The starting design is a 78-residue minibinder with a helix and several strands, and the models give it no settled position on its target, an acyl carrier protein from Bacillota. Every structure and every verdict on binding here comes from computation, not measurement.

Target sequence: MKDQKKIIEILSNYTDVEPDQISLDSNLVADLGFTSLDVLDMVSEFEDEYNIEIQDREIKQMKTVRDIVVYLTENA

Starting binder sequence: PPDPREIAAKMLRYALRLAAKGYTIDSLEVRVRPDESGLDVIVRATARLSHPDKPSLELVYVRGPGEDVFVRREVPNQ

Predicted structure:
């Protein structure tokens, strides 16, 4: 599994929710307040961090923090 | 509803992040219209970016009836 702490640290830059309140089940939009632009901005930061490219169809499947962790574990 | 300045700032921030990856920001266009209450809102914004080694990108924001839509897409070569 990719380092969940690092992922949550990056996520915390896109939300007013405190890092210790962000869980794997947190919904990016409903719980963390991401707009669709926030999602793409965040994805771009993960692409830089892990030196990968994430396709639009994969981005559309990223609803929760868990979805992000699973994707990065499998593809980075 | 989102402030037009906030939307423009977010699009610019994202475009600048892409620029740090080697993209050139070729254009940023914003269309503003009054809403039903007379408040100016962004109804559409488009940015175009190019890169020497990667496909060009188009960023499109469209204000929706319930939520806004933002799309990043590759622009096909001729």
């Amino acid at each position: 599994m990719k380092d969940q702490k690092k992922i949550i640290e990056i996520l915390s830059n896109y939300t007013d929710v405190e890092p210790d309140q962000i869980s794997l089940d947190s919904n990016l939009v409903a719980d963390l307040g991401f707009t669709s632009l926030d999602v793409l901005d965040m994805v771009s930061e993960f692409e830089d961090e892990y030196n990968i490219e994430i396709q639009d169809r994969e981005i559309k499947q990223m609803k929760t923090v868990r979805d992000i962790v699973v994707y990065l574990t499998e593809n980075a | 509803p989102p402030d037009p300045r906030e939307i423009a700032a977010k699009m610019l921030r994202y475009a600048l992040r892409l620029a740090a990856k080697g993209y050139t920001i070729d254009s940023l266009e914003v269309r503003v219209r009054p809403d039903e209450s007379g408040l100016d809102v962004i109804v559409r914004a488009t940015a175009r970016l190019s890169h020497p080694d990667k496909p060009s990108l188009e960023l499109v924001y469209v204000r929706g009836p319930g939520e806004d839509v933002f799309v990043r897409r590759e622009v096909p070569n001729q």

## Design 1: Met11Ser/Phe70Asn

With Met11Ser/Phe70Asn present, the binder's predicted hold on the target stays about the same. Polar side chains replace hydrophobic ones in its first helix and fourth strand, but neither version docks reliably. The starting design remains the baseline, the best design so far.

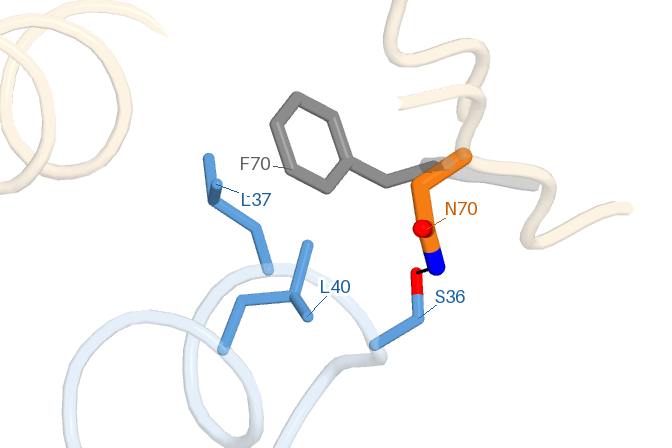
Phe70Asn near target Ser36, Leu37 and Leu40, with the old side chain gray, the new one orange and target residues blue. The close-ups each come from a single predicted structure, whose polar contacts are dashed; a bond that most other predictions lack is treated as absent in the text.

## Design 2: Glu74Thr

The change Glu74Thr leaves the modelled hold neither tighter nor looser. Removing this negative charge from the binder's fourth strand leaves its placement uncertain, and the edit is dropped.

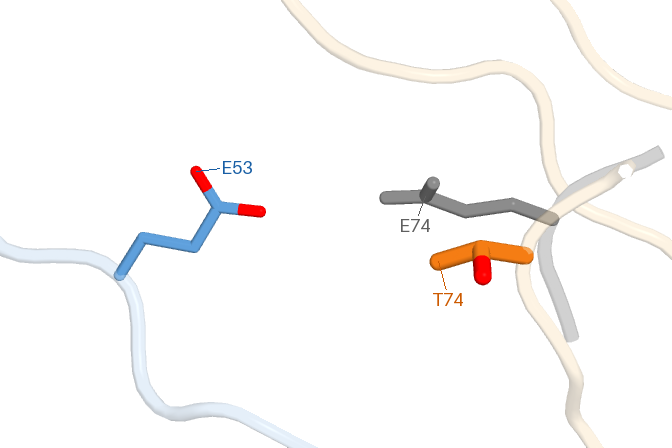
Glu74Thr, shown with target Glu53.

## Design 3: Leu39Asp

Under Leu39Asp, the interaction is predicted to be essentially unaffected. The new aspartate sits in a binder loop and makes no lasting contact with the target. The baseline stands.

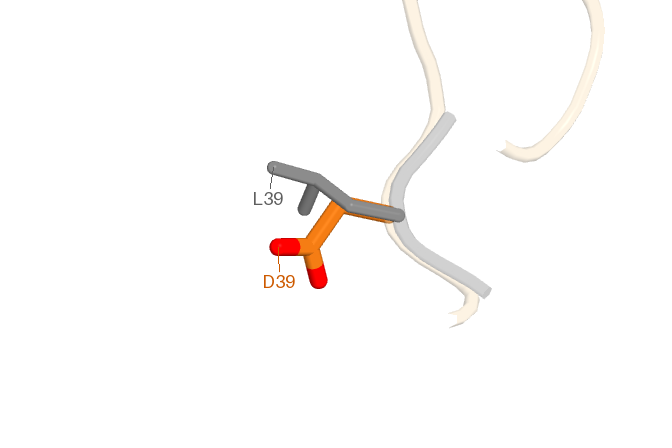
Leu39Asp, with the old binder laid onto the new pose and no target residue close enough to draw.

## Design 4: Val69Thr

Val69Thr reads as a large gain in predicted affinity and becomes the baseline. A hydroxyl replaces a methyl group on the fourth strand, and the binder now docks in a defined way. Thr69 itself only grazes target Ser36, so its contacts do not explain the gain.

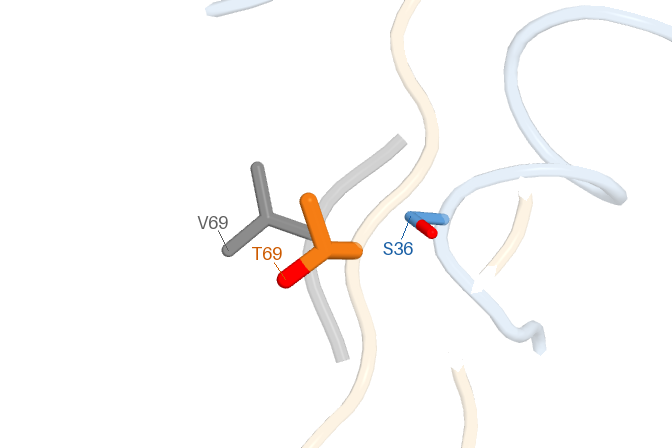
Val69Thr beside target Ser36.

## Design 5: Tyr61Ala

The computed effect of Tyr61Ala on binding is strongly negative. In the baseline, this third-strand tyrosine hydrogen-bonds to target Thr35 and rests against target Leu37. Alanine has neither ring nor hydroxyl, which may explain why the variant has no reliable placement. The tyrosine stays.

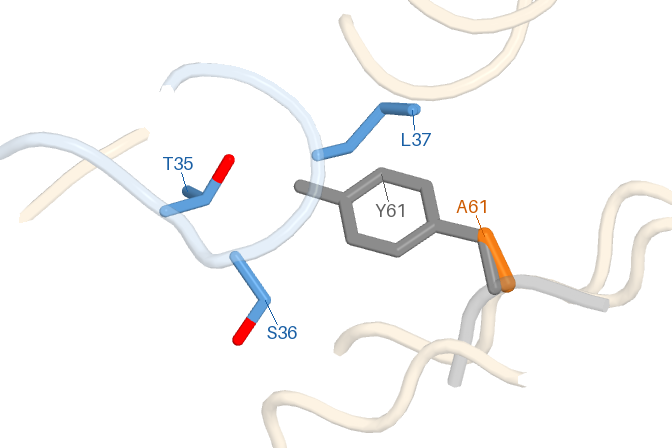
Tyr61Ala with target Thr35, Ser36 and Leu37.

## Design 6: Arg13Asp/Asp68Tyr

When Arg13Asp/Asp68Tyr is applied, binding is expected to weaken sharply. Arg13, on the binder's helix, forms salt bridges with target Asp38 and Asp41, lies against target Tyr14 and hydrogen-bonds to the backbone of target Asn13. Asp68, on the fourth strand, hydrogen-bonds to target Ser36. The variant loses its defined docking, and either edit could be responsible. Neither is kept.

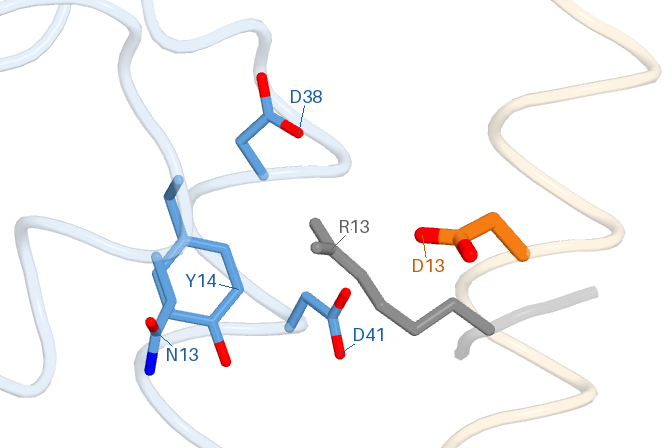
Arg13Asp with target Asn13, Tyr14, Asp38 and Asp41.

## Design 7: Glu74Pro

With Glu74Pro in place, the predicted hold is much as before. Neither glutamate nor proline at this fourth-strand position engages the target consistently, and the baseline is unchanged.

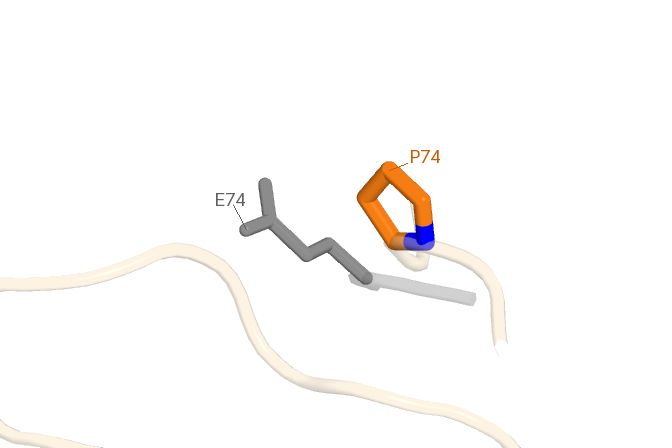
Glu74Pro, with no target residue near enough to show.

## Design 8: Arg17Glu

The change Arg17Glu makes the modelled hold far looser. From the binder's helix, Arg17 pairs with target Asp41 and Glu45, hydrogen-bonds to target Tyr14 and leans on target Ser44. Those acids probably repel glutamate, and the variant finds no stable position. The edit is discarded.

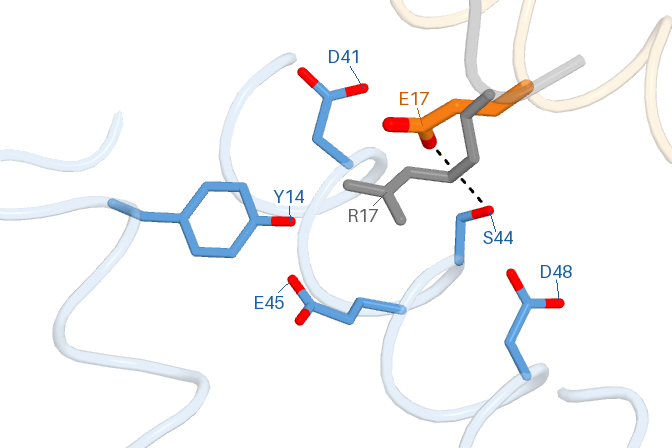
Arg17Glu with target Tyr14, Asp41, Ser44, Glu45 and Asp48.

## Design 9: Arg13Gln/Arg63Phe

Under Arg13Gln/Arg63Phe, the interaction is predicted to be strongly disfavoured. Binder Gln13 hydrogen-bonds to target Asp41 but cannot form arginine's salt bridges, and binder Lys10 and Arg17 lose some packing. Position 63, on the third strand, only brushes target Thr35 with either side chain. The lost charge at position 13 is the likelier cause, though the edits are not separated. Both are dropped.

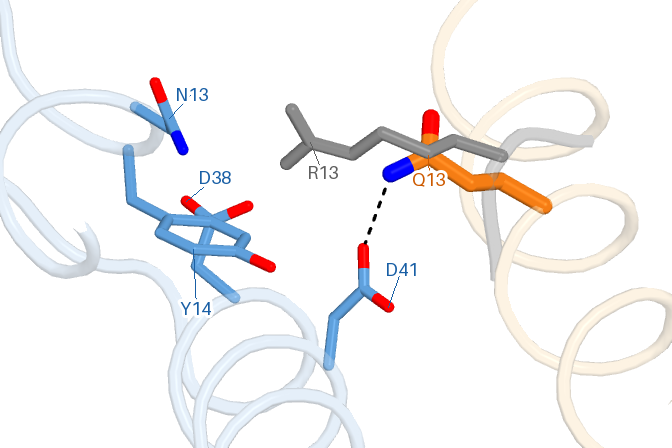
Arg13Gln with target Asn13, Tyr14, Asp38 and Asp41.

## Design 10: Lys10Asn

Lys10Asn reads as a large loss in predicted affinity. This lysine on the binder's helix lies against target Asp38 and forms a salt bridge with it. The shorter, neutral asparagine presumably cannot stand in, and docking becomes uncertain. Lys10 is retained.

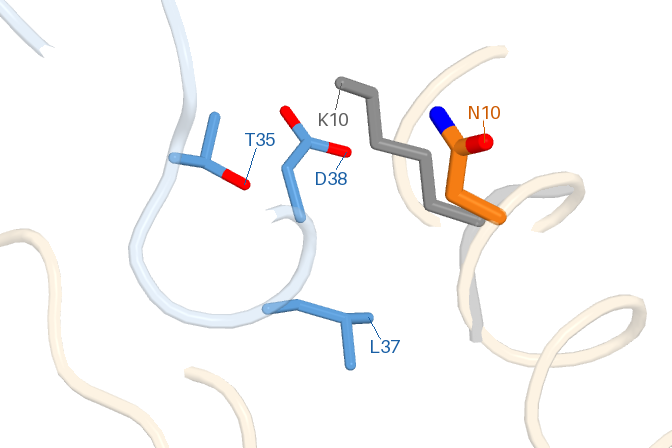
Lys10Asn, with the variant laid onto the earlier design's pose, near target Thr35, Leu37 and Asp38.

## Design 11: Pro1Asn/Phe70Val

The computed effect of Pro1Asn/Phe70Val on binding is positive, and both edits join the baseline. The binder's first residue makes no steady contact before or after. On the fourth strand, Val70 still sits against target Ser36 and Leu40, but gives up Phe70's contact with target Leu37 and its backbone hydrogen bond to Ser36. Meanwhile, binder Arg72 settles against target Leu40, and binder Arg17 hydrogen-bonds to the backbone of target Asp41. The smaller, strand-favouring valine may let its neighbours fit better, although neither edit is tested alone.

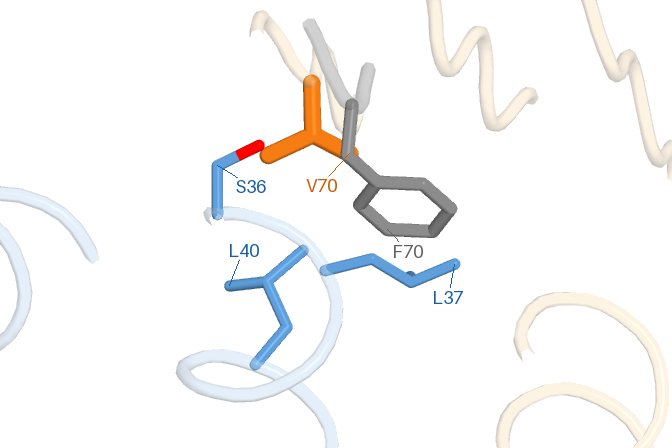
Phe70Val with target Ser36, Leu37 and Leu40.

## Design 12: Asp68Leu/Arg72Lys

When Asp68Leu/Arg72Lys is applied, binding is expected to weaken greatly. On the fourth strand, Asp68 nestles against target Thr35 and Ser36, hydrogen-bonding to the serine's backbone and side chain, while Arg72 touches target Leu40 and pairs with target Asp56. Lysine keeps the charge, whereas leucine's side chain cannot hydrogen-bond, making it the stronger suspect. The variant docks unreliably and is set aside.

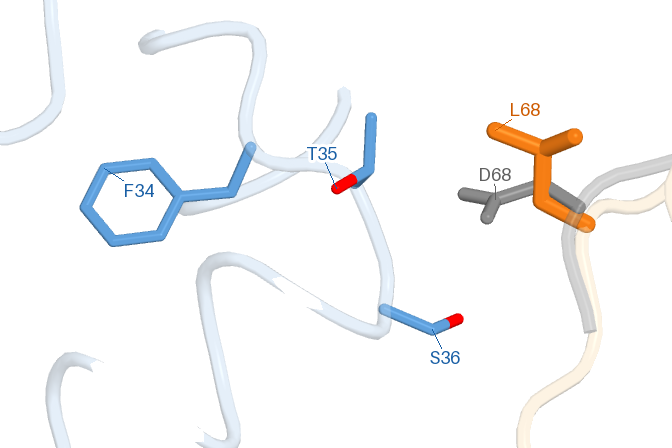
Asp68Leu with target Phe34, Thr35 and Ser36.

## Design 13: Asp68Ser

With Asp68Ser alone, the predicted hold loosens markedly. Serine is polar but apparently cannot reproduce the carboxylate's bonds to target Ser36, and it makes no persistent contact. Binder Arg13 also loses its salt bridge to target Asp38. New contacts from binder Lys10 and Val70 to target Leu37 do not compensate, so Asp68 stays.

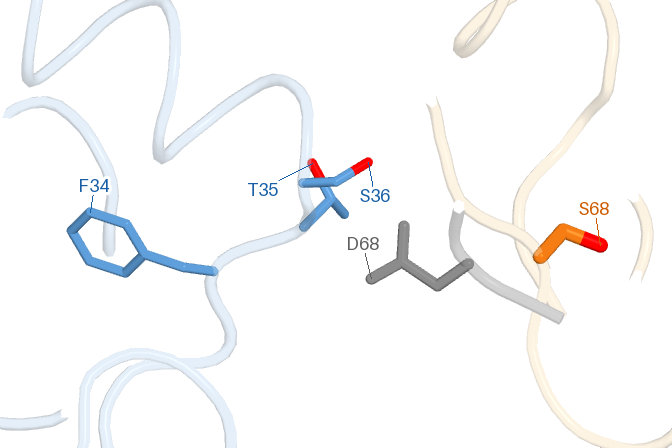
Asp68Ser with target Phe34, Thr35 and Ser36.

## Design 14: Asp68Pro

The change Asp68Pro leaves the modelled hold much looser. Proline fails to engage target Thr35 and Ser36, and binder Arg13 and Arg17 lose contacts, even as binder Lys10 and Val70 meet target Leu37. As with leucine and serine, the missing carboxylate is the simplest explanation. The baseline stands.

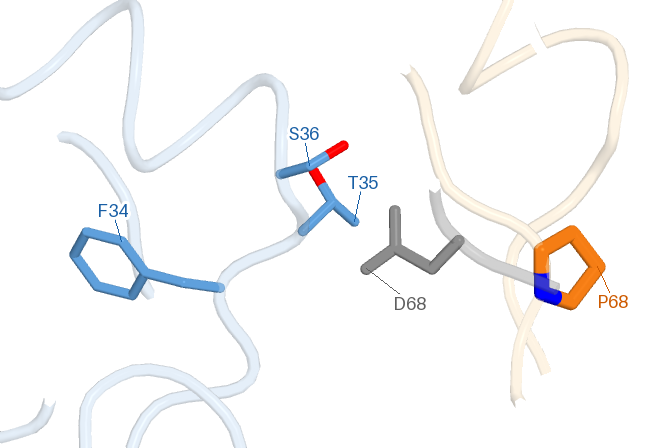
Asp68Pro with target Phe34, Thr35 and Ser36.

## Design 15: Lys21Arg

Under Lys21Arg, the interaction is predicted to be favoured, and this design becomes the baseline. On the binder's helix, arginine preserves lysine's salt bridges to target Glu47 and Asp48, and hydrogen-bonds to the backbone of target Ser44 instead of its side chain. That serine now also bonds to binder Arg17 and touches binder Tyr14. Arginine's longer reach and broader charged group may allow this fuller network.

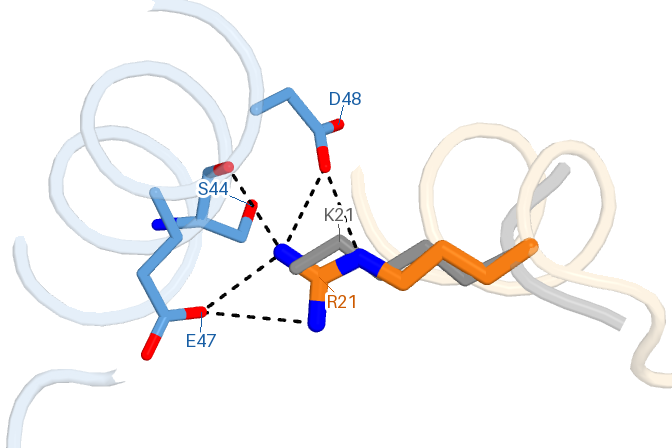
Lys21Arg with target Ser44, Glu47 and Asp48.

## Design 16: Arg13Asn/Tyr61His

The computed effect of Arg13Asn/Tyr61His on binding is negative. Binder Asn13 merely skims target Asp41, without arginine's salt bridges. Binder His61 keeps the contact with target Leu37, touches target Thr35 and hydrogen-bonds to target Ser36, and binder Met11 and Val70 also reach Leu37. These additions apparently fall short of what is lost, and the pair is dropped.

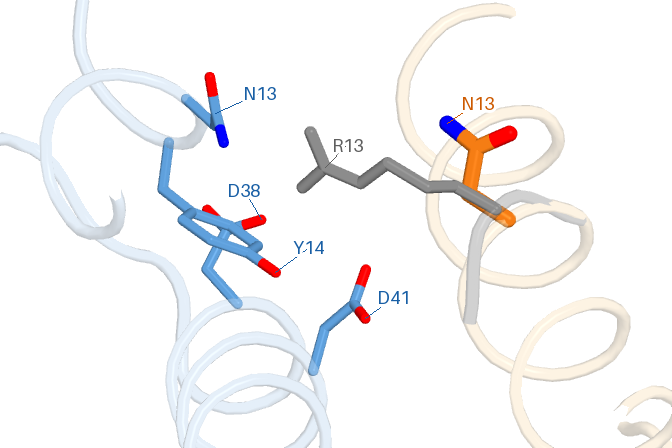
Arg13Asn from the paired edit, with target Asn13, Tyr14, Asp38 and Asp41.

## Design 17: Arg13Asn

Arg13Asn alone reads as a loss in predicted affinity and is not kept. Again asparagine only grazes target Asp41, and binder Tyr14 parts from target Ser44, although binder Tyr61 gains a hydrogen bond to target Thr35. This edit is enough to account for the previous result, probably through the missing salt bridges.

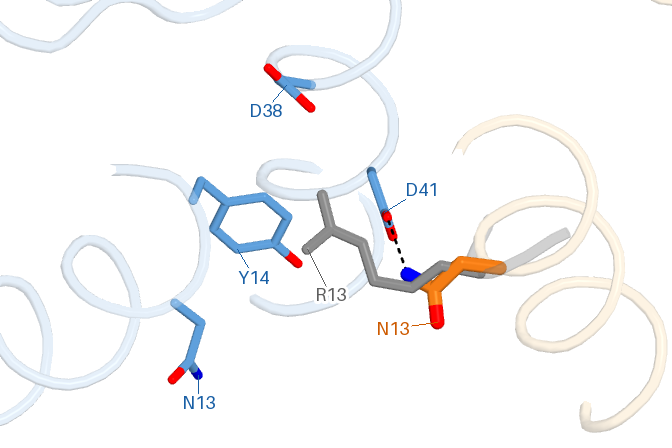
Arg13Asn alone, with target Asn13, Tyr14, Asp38 and Asp41.

## Design 18: Arg17Tyr

When Arg17Tyr is applied, binding is expected to weaken severely. Binder Arg17 pairs with target Asp41 and Glu45 and hydrogen-bonds to target Tyr14 and Ser44, whereas the tyrosine variant has no dependable placement. Since a neutral ring and an acid both fare badly here, the site probably needs positive charge. The edit is rejected.

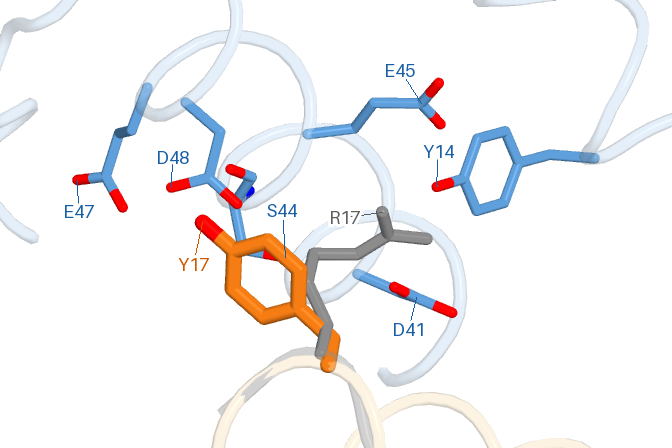
Arg17Tyr, with the variant laid onto the earlier design's pose, near target Tyr14, Asp41, Ser44 and Glu45.

## The final design and what the target favours

The best design overall is Design 15, which carries Pro1Asn/Lys21Arg/Val69Thr/Phe70Val. It has a well-defined modelled interface and is predicted to bind far better than the start.

Final binder sequence: NPDPREIAAKMLRYALRLAARGYTIDSLEVRVRPDESGLDVIVRATARLSHPDKPSLELVYVRGPGEDTVVRREVPNQ

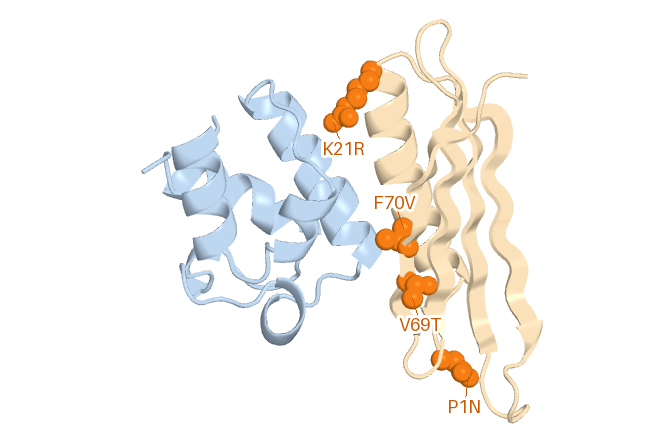
The final complex, with the target pale blue, the binder pale orange and side chains that differ from the start as orange spheres.

The predictions favour a positively charged helical face laid along the target's acidic residues. Binder Lys10 meets target Asp38, Arg13 meets Asp38 and Asp41, Arg17 meets Asp41 and Glu45, and Arg21, which does better than lysine, meets Glu47 and Asp48. From the fourth strand, Arg72 adds a salt bridge to target Asp56.

Beside these charges, binder Tyr14, Tyr61 and Val70 together cover target Leu37 and Leu40 with aromatic and small hydrophobic side chains. The predictions also favour aspartate at binder position 68, to hydrogen-bond with target Ser36, and threonine at 69, for reasons its contacts do not reveal. They argue against neutralising or reversing the binder's charges at 10, 13 and 17, trimming Tyr61 to alanine, or replacing Asp68, even with a small polar residue.